# Side-chain changes in a minibinder against a Sphingobacteriales sorting domain protein

The target was the secretion system C-terminal sorting domain-containing protein from Sphingobacteriales bacterium UPWRP_1.

Target sequence: MGNIQNPVTFYNALGIYTVTLTVTDANGCVRTGTRTLEVVSNIGIDNAQNSSLLNIAPNPSKGLFNISYPFSDNRQVTLRVFDAVGKEVYFNRQDVSGGYNHALNLEGNPTGIYFVTLSAGSDMITRKVILN

Starting binder: GPLPFSKEDQKKTKKIVLKYVKENAEKLKVPPKSRASMSDADVKLLFSFYEVDNEGKKGPPIAYFEAVKISENTVKLTIYYGGKEEEKIVKLN

Predicted structure:
């Protein structure tokens, strides 16, 4: 059994690979073994339940976005906003009852595209918004 | 204007997005232990891809796909990853 070079980098490319191990013993005898390794992905896509109920308006906006998401129970709601390069630019977490209503203020940030993620219980919904 | 996605359109779009991610995972930086959430808003679908650890914890978003139905059989995909934006026109049938 030999070393597998950097398994994280090797396994990021999906597909079937042939791995060849060559071993030389102390007497100079060379033995070669081959095995097949399959790197597979189990990536799946979950439907965000009730995602059509999330409302963010106005969009586009010059900085103020009104967010509403209805529910009748108590939930911890987390709101995260990411810019186009994946930098988190806003975070809010609060326990609310009977729905979420929030004024998101992105004033002072560069104009462009932002991704708003709302997590409320098991729901996780993402929207693209435009700051202009 | 954009057309609404039927349930069948959503299924077809999911398959196309998954196929693209599997074929382009290294470019998109989407590791094998990733999941996506598909959000439906009016006439748009937004896919958010994130890594999941062994305990099921979701990491930050890695890539996004926005799908807009531009005709009965045609979807425009806009792909956001690493600060880049790409567009593709794909057919549902």
């Amino acid at each position: 059994m030999g070393n597998i070079q950097n398994p994280v980098t090797f396994y990021n490319a999906l597909g079937i690979y042939t791995v060849t191990l060559t071993v030389t013993d102390a007497n100079g005898c060379v033995r070669t073994g081959t095995r097949t390794l399959e790197v597979v992905s189990n990536i799946g896509i979950d439907n965000a339940q009730n995602s059509s109920l999330l409302n963010i308006a106005p969009n586009p906006s010059k900085g103020l976005f009104n967010i509403s998401y209805p529910f009748s129970d108590n939930r911890q709601v987390t709101l995260r906003v990411f810019d186009a390069v994946g930098k988190e630019v806003y975070f809010n977490r609060q326990d609310v009852s009977g729905g979420y209503n929030h004024a998101l203020n992105l004033e002072g940030n560069p104009t462009g595209i932002y991704f708003v993620t709302l997590s409320a219980g098991s729901d996780m919904i993402t929207r693209k918004v435009i700051l202009n | 204007g954009p057309l609404p996605f039927s349930k069948e359109d959503q299924k077809k779009t999911k398959k196309i997005v998954l196929k693209y991610v599997k074929e382009n995972a290294e470019k998109l930086k989407v590791p094998p232990k990733s999941r996506a959430s598909m959000s439906d808003a009016d006439v748009k679908l937004l896919f958010s891809f994130y890594e999941v650890d062994n305990e099921g914890k979701k990491g930050p978003p890695i890539a996004y796909f926005e799908a807009v139905k531009i005709s009965e059989n045609t979807v425009k995909l806009t792909i956001y990853y690493g600060g880049k934006e790409e567009e593709k026109i794909v057919k549902l049938n």

Every structure and binding outcome here is a computed prediction, with no measured affinity behind it.

## 1. Lys33 to Ser, Ala41 to Leu, Gly83 to Ile

This variant was favored by the calculation and became the parent. In a binder loop, Leu41 kept alanine's contact with target Arg127 and also reached Ser52, plausibly by offering more nonpolar surface. Positions 33 and 83 had little or no contact before or after. The pose also shifted, bringing binder Pro32 against target Asn12, so no single change could be credited.

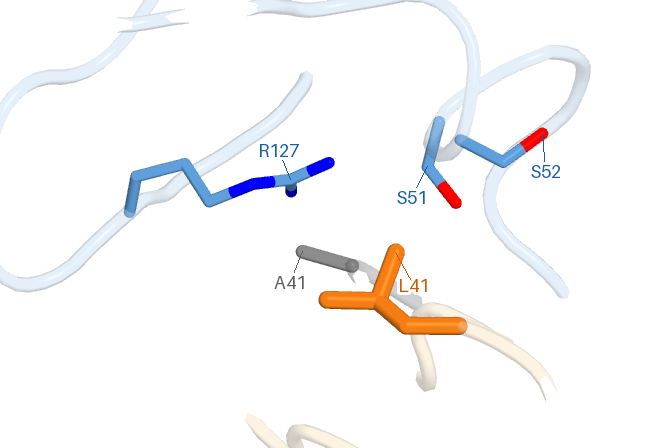
Ala41 to Leu beside target Ser51, Ser52 and Arg127, with the old side chain gray, the new one orange and target residues blue. Each close-up shows one of several predicted models, with close polar atoms joined by dashes; a bond that most other predictions lack is treated as absent in the text.

## 2. Pro32 to Asp, Tyr64 to Ile

The pair was computed to be strongly unfavorable. The binder's loop proline had nestled against target Asn12, Ala13, Leu14 and Val39, a largely nonpolar patch that Asp left as the pose moved. On the binder's third strand, Ile64 kept target Phe115 but lost tyrosine's contacts with Thr126 and Lys128, including a hydrogen bond.

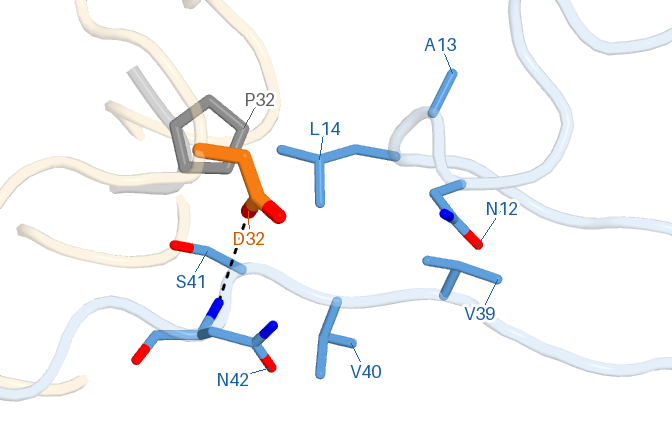
Pro32 to Asp near target Asn12, Ala13, Leu14 and Val39.

## 3. Arg35 to Phe, Ala36 to Tyr, Tyr80 to Glu

This was a far poorer predicted binder, and it could not be placed reliably on the target. In the parent, binder Ala36 had lain against target Ile43 and Ile45 and paired its backbone with Asp46, while Tyr80 met Ile113 and Lys128. Crowding the first strand or losing the ring at 80 might have been responsible.

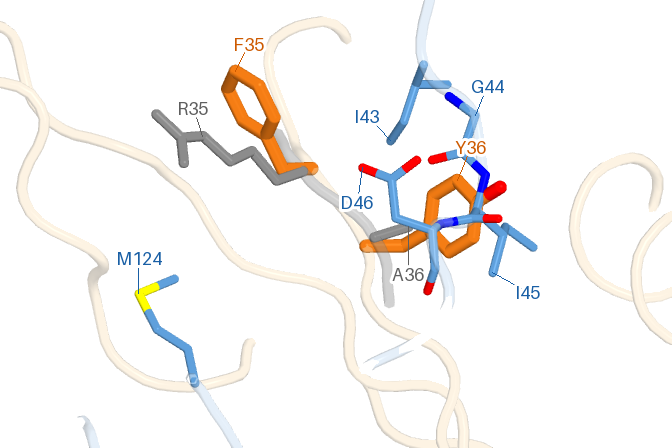
Ala36 to Tyr and Arg35 to Phe, overlaid on the parent's pose near target Ile43, Ile45 and Asp46.

## 4. Pro32 to Glu, Ala36 to Phe, Pro60 to Gly

The calculation heavily disfavored these changes. Binder Phe36 preserved strand pairing, but Glu32 gave up proline's close fit, and Gly60 lost most of the loop's contact with target Phe82 and Gly86. The pose shifted, and binder Lys14 came away from target Ile45 and Asn47.

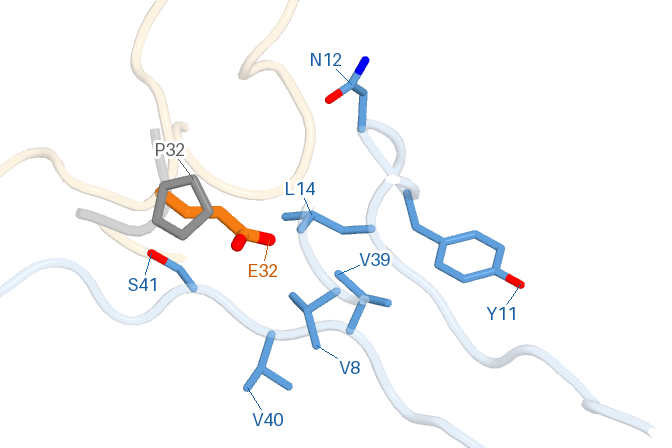
Pro32 to Glu near target Asn12, Leu14 and Val39.

## 5. Ser37 to Phe, Asp40 to Asn, Asp53 to Asn

The result was a much poorer predicted binder. Phe37, on the binder's first strand, added contacts with target Asp46, Ala48 and Met124, and position 40 stayed peripheral. Neutralizing binder Asp53 removed its salt bridge to target Arg80, a possible cost that the added ring evidently did not offset.

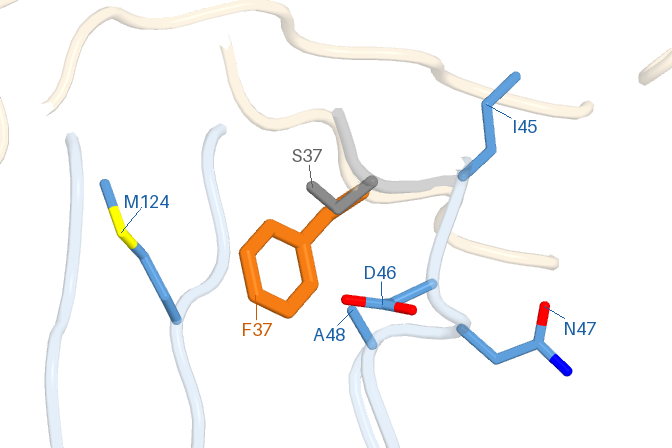
Ser37 to Phe beside target Asp46, Ala48 and Met124.

## 6. Ala25 to Asn, Leu46 to Phe

This variant was disfavored by the calculation. In the binder's helix, Asn25 traded alanine's contacts with target Gly15 and Tyr17 for contact and a hydrogen bond with Leu14. On the second strand, Phe46 only grazed target Arg127, where leucine had rested. The cause remained unclear.

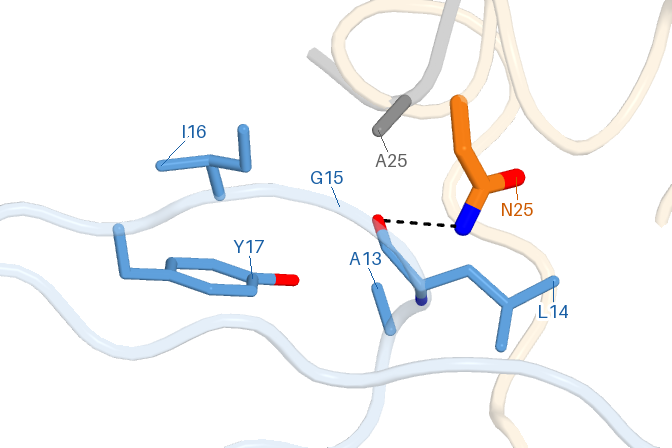
Ala25 to Asn near target Leu14, Gly15 and Tyr17.

## 7. Glu26 to Trp, Met38 to Leu, Glu66 to Met

Together these were computed to be very unfavorable. Binder Trp26 reached target Tyr17, and Leu38 retained the backbone hydrogen bonds to target Asp46 and Ala48. Met66 still lay against target Lys128 but could not form glutamate's salt bridge, suggesting that charge mattered there.

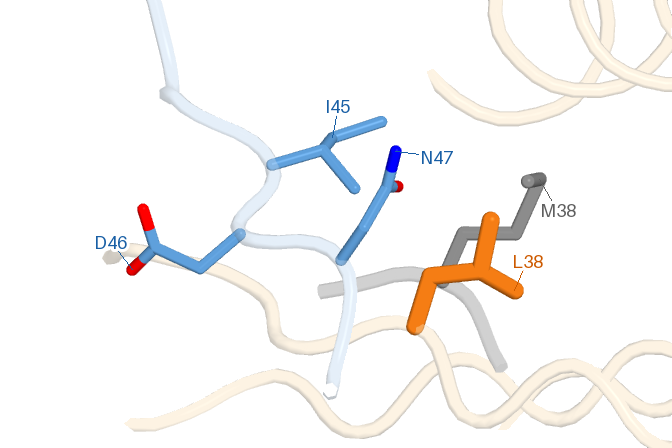
Met38 to Leu beside target Ile45, Asp46 and Asn47.

## 8. Pro32 to Phe, Ser34 to Asp

The calculation strongly disfavored this pair of loop changes. Binder Phe32 merely brushed target Asn12, losing proline's nonpolar contacts and the backbone hydrogen bond to Ser41. Asp34 lost serine's faint contact with target Ile43. Proline's compact shape and constrained backbone probably mattered beyond its hydrophobicity.

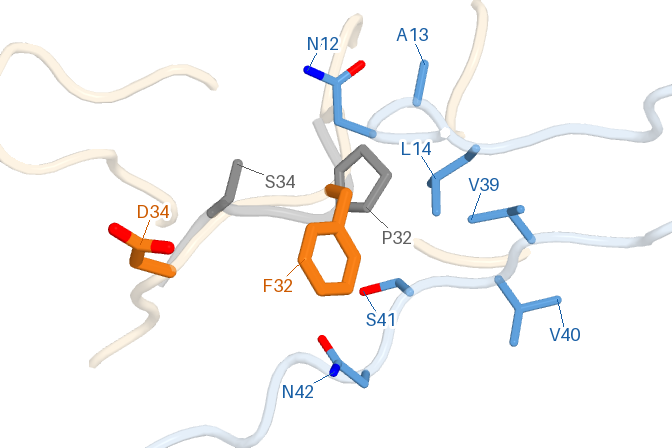
Pro32 to Phe and Ser34 to Asp near target Asn12, Leu14, Val39 and Ser41.

## 9. Ser39 to Phe, Leu46 to Asp

This variant was a better predicted binder and became the new parent. Where serine on the binder's first strand had made only glancing contact, Phe39 settled against target Ala48, Ser51, Ile125 and Thr126, apparently bridging two stretches of the target chain. Asp46 had less contact with target Arg127 than leucine had, although its opposite charge may have helped. Neither change was tested alone.

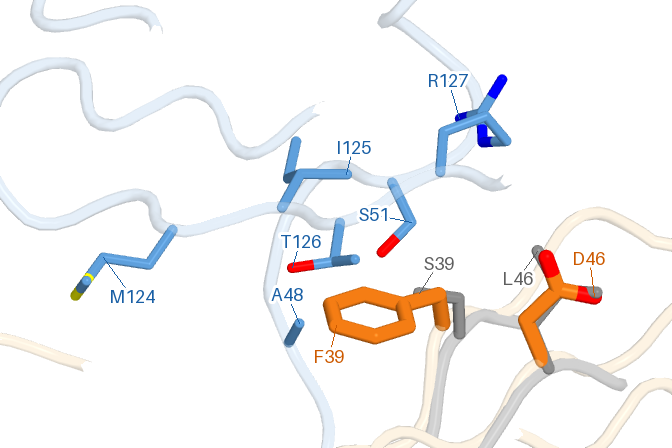
Ser39 to Phe and Leu46 to Asp among target Ala48, Ser51, Ile125, Thr126 and Arg127.

## 10. Ala25 to Lys, Phe49 to Trp, Glu66 to Asp

These changes were computed to be sharply unfavorable. Binder Lys25 lost alanine's fit against target Ala13 and Leu14, perhaps being too long for that spot. Trp49 extended the second strand's contact from target Ile43 to Ile45. The shorter Asp66 kept the salt bridge to target Lys128 but not the close packing, and the pose shifted.

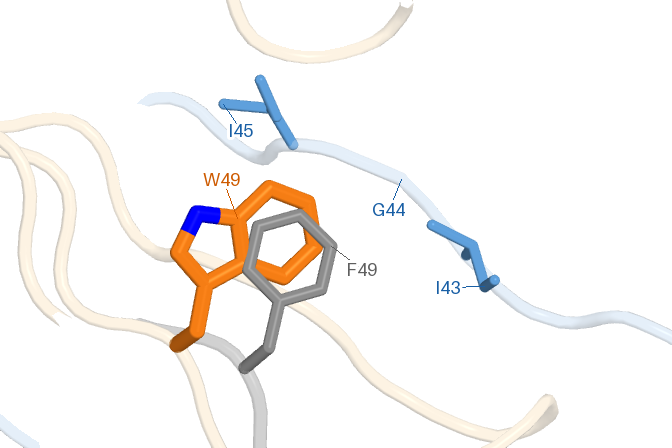
Phe49 to Trp beside target Ile43, Gly44 and Ile45.

## 11. Met38 to Glu, Pro60 to Gly

A far poorer predicted binder resulted. Binder Glu38 touched target Ile45, but the backbone pairing with Asp46 and Ala48 disappeared as the pose moved. Repulsion from target Asp46 might have contributed. Gly60 again left target Phe82 with little contact.

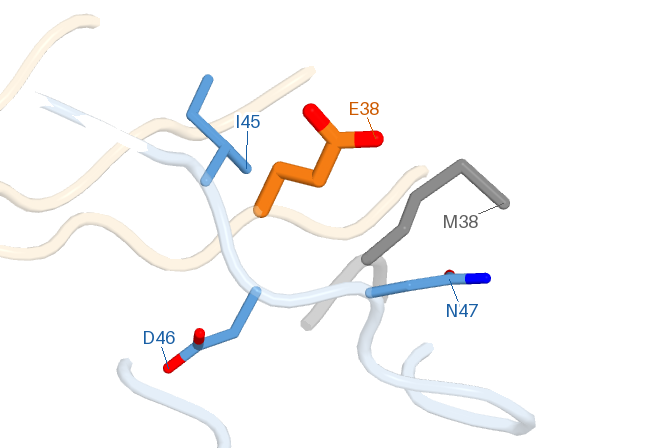
Met38 to Glu near target Ile45, Asp46 and Asn47.

## 12. Lys27 to Glu, Phe39 to Asp, Pro60 to Gly

The calculation disfavored this variant, though less severely than the preceding one. Binder Asp39 kept only target Ser51 among the ring's partners, and Gly60 loosened the contact with target Phe82. Helix position 27 remained away from the interface. New salt bridges from binder Asp53 to target Arg80 and binder Glu55 to target Arg93 may have softened the loss.

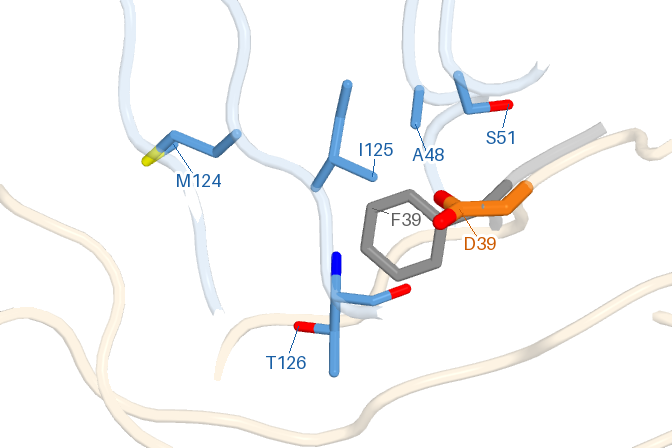
Phe39 to Asp near target Ala48, Ser51, Ile125 and Thr126.

## 13. Phe39 to Ile, Asp40 to Asn, Glu66 to Asp

This combination was a much poorer predicted binder. Binder Ile39 met target Ser51, Ile125 and Arg127 but missed Ala48 and Thr126, so a branched side chain did not reproduce the flat ring's fit. Asn40 remained marginal, and Asp66 again kept the charge pairing with target Lys128 while losing the packing.

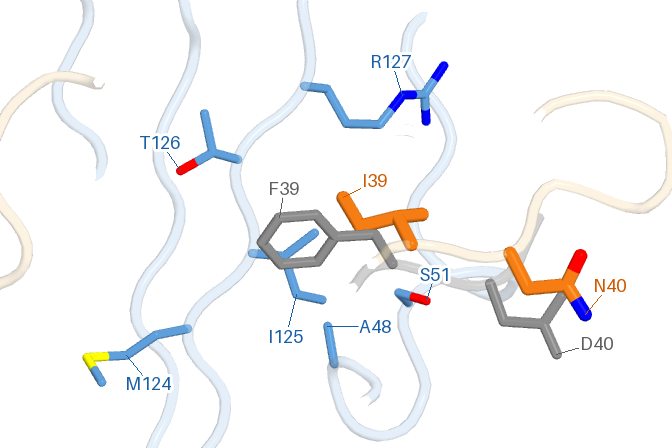
Phe39 to Ile and Asp40 to Asn near target Ser51, Ile125 and Arg127.

## 14. Pro31 to Val, Pro32 to Val, Ser34 to Leu

The calculation strongly disfavored this variant and found no dependable binding arrangement. Of these binder loop residues, only Pro32 had made firm contact, with target Ala13, Leu14, Val39 and Ser41. Removing consecutive prolines may have freed the loop from a shape that suited the target.

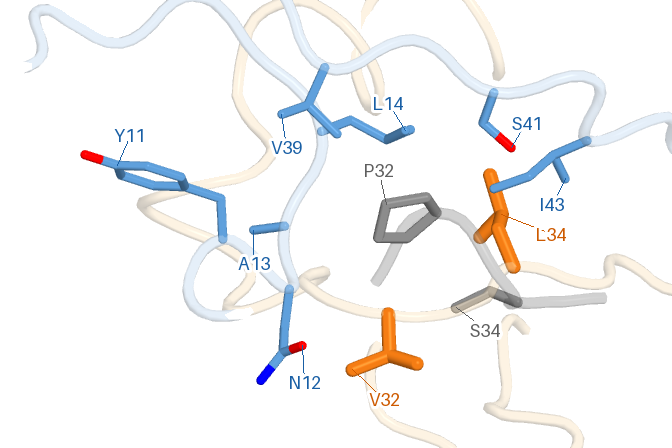
Pro32 to Val and Ser34 to Leu, overlaid on the parent's pose near target Ala13, Leu14, Val39 and Ile43.

## 15. Asp40 to Arg, Tyr80 to Trp

The pair was computed to be highly unfavorable. On the binder's fourth strand, Trp80 kept target Ile113 and Lys128 and added Phe115, while Arg40 only skimmed target Ser52. Binder Phe39 slipped off target Ala48 and Ile125, so the larger ring's gain came with losses elsewhere.

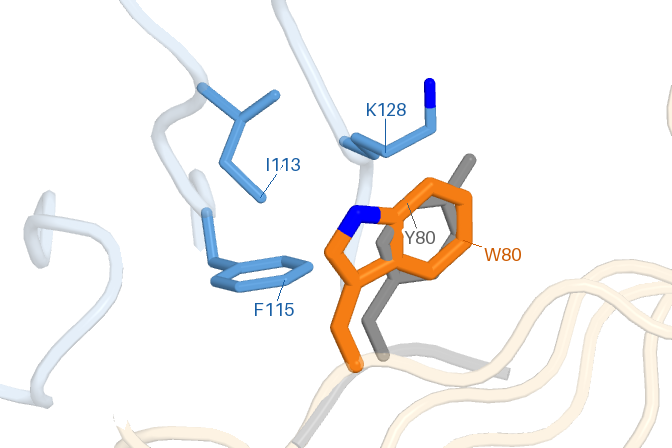
Tyr80 to Trp beside target Ile113, Phe115 and Lys128.

## 16. Glu26 to Ala, Val30 to Ile, Phe47 to Pro

This was a far poorer predicted binder, with no trustworthy model of the complex. Binder Glu26 and Val30 had been peripheral, whereas Phe47 had rested on target Ile45. Proline removes both that ring and a backbone hydrogen bond donor from the second strand, making it the likeliest, though unproven, cause.

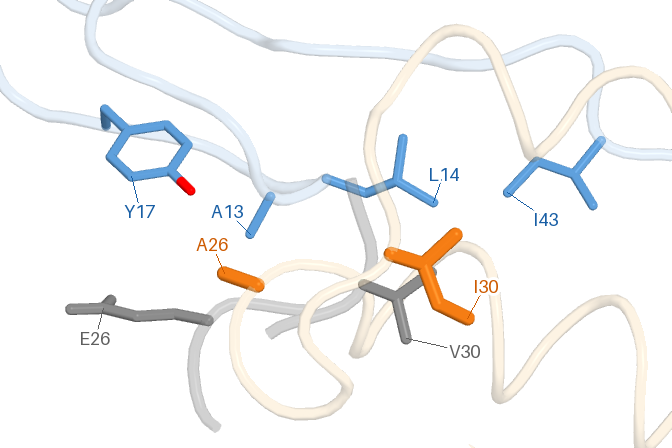
Val30 to Ile and Glu26 to Ala, overlaid on the parent's pose near target Ala13, Leu14 and Ile43.

## 17. Phe39 to His, Asp40 to Ser

These changes were heavily disfavored by the calculation. Binder His39 retained phenylalanine's partners and added a hydrogen bond to the backbone of target Thr126, while Ser40 made backbone hydrogen bonds with target Ser51 and Ser52. These local contacts did not explain the outcome, although binder Leu18 and Leu41 lost touch with target Ile43 and Ser51, respectively.

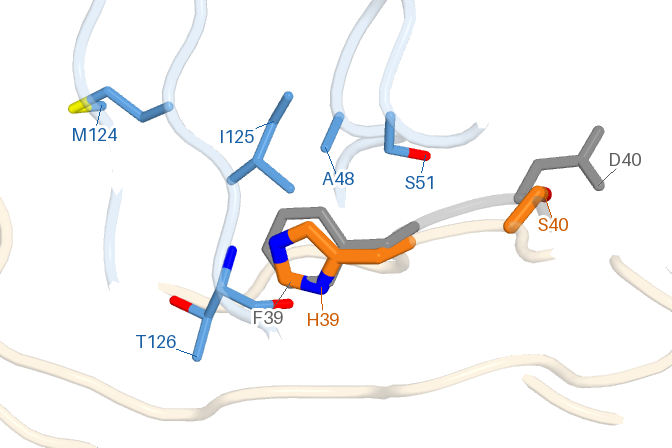
Phe39 to His and Asp40 to Ser near target Ala48, Ser51, Ile125 and Thr126.

## 18. Phe39 to Ser, Tyr64 to Ile

This variant was computed to be very unfavorable. Binder Ser39 returned to glancing contact, and Ile64 again kept only target Phe115, losing Lys128 and the hydrogen bond to Thr126. Removing both rings probably left the target strand around Thr126 poorly covered.

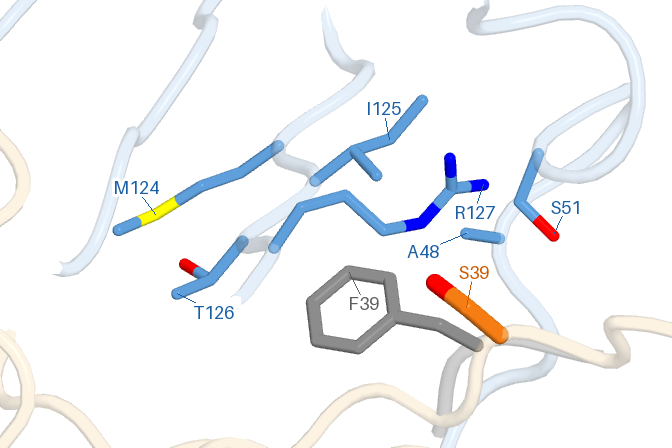
Phe39 to Ser near target Ala48, Ser51, Ile125 and Thr126.

## What the predictions favored against this target

The best design was variant 9, a far better predicted binder than the start, with a confidently modelled interface. It carried Lys33 to Ser, Ser39 to Phe, Ala41 to Leu, Leu46 to Asp and Gly83 to Ile.

Final binder: GPLPFSKEDQKKTKKIVLKYVKENAEKLKVPPSSRASMFDLDVKLDFSFYEVDNEGKKGPPIAYFEAVKISENTVKLTIYYGIKEEEKIVKLN

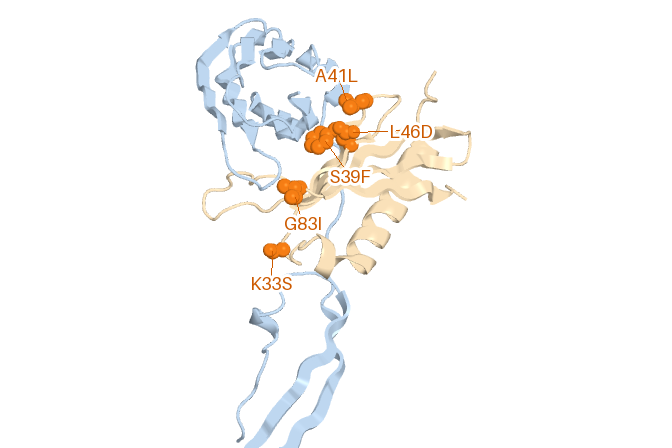
The final complex, with the target pale blue, the binder pale orange and side chains that differ from the start as orange spheres.

Because changes always came in groups, the preferences at single positions are inferences. The predictions favored a binder strand whose backbone, at Ala36 and Met38, paired with target Asp46 and Ala48, while nonpolar binder residues Leu18, Phe47 and Phe49 covered target Ile43 and Ile45. Next to that pairing, they favored a nonpolar ring at binder position 39, between target Ala48 and Ile125, and leucine at 41 against target Arg127.

Compact binder residues suited the flanking patches: Ala25 and Pro32 at target Ala13 and Leu14, and Pro60 at target Phe82. Around target Ile113, Phe115 and Lys128, the predictions favored binder Tyr64 and Tyr80, plus Glu66, which had both the charge to pair with the lysine and the length to lie against it.

The calculation disfavored every variant that replaced binder Pro32, Pro60, Phe39, Tyr64, Glu66 or Tyr80, and also every one that replaced Asp40, despite its sparse contacts. It argued for avoiding those replacements, proline within the second strand, and added bulk or hydrogen bonds that come at the expense of the existing fit.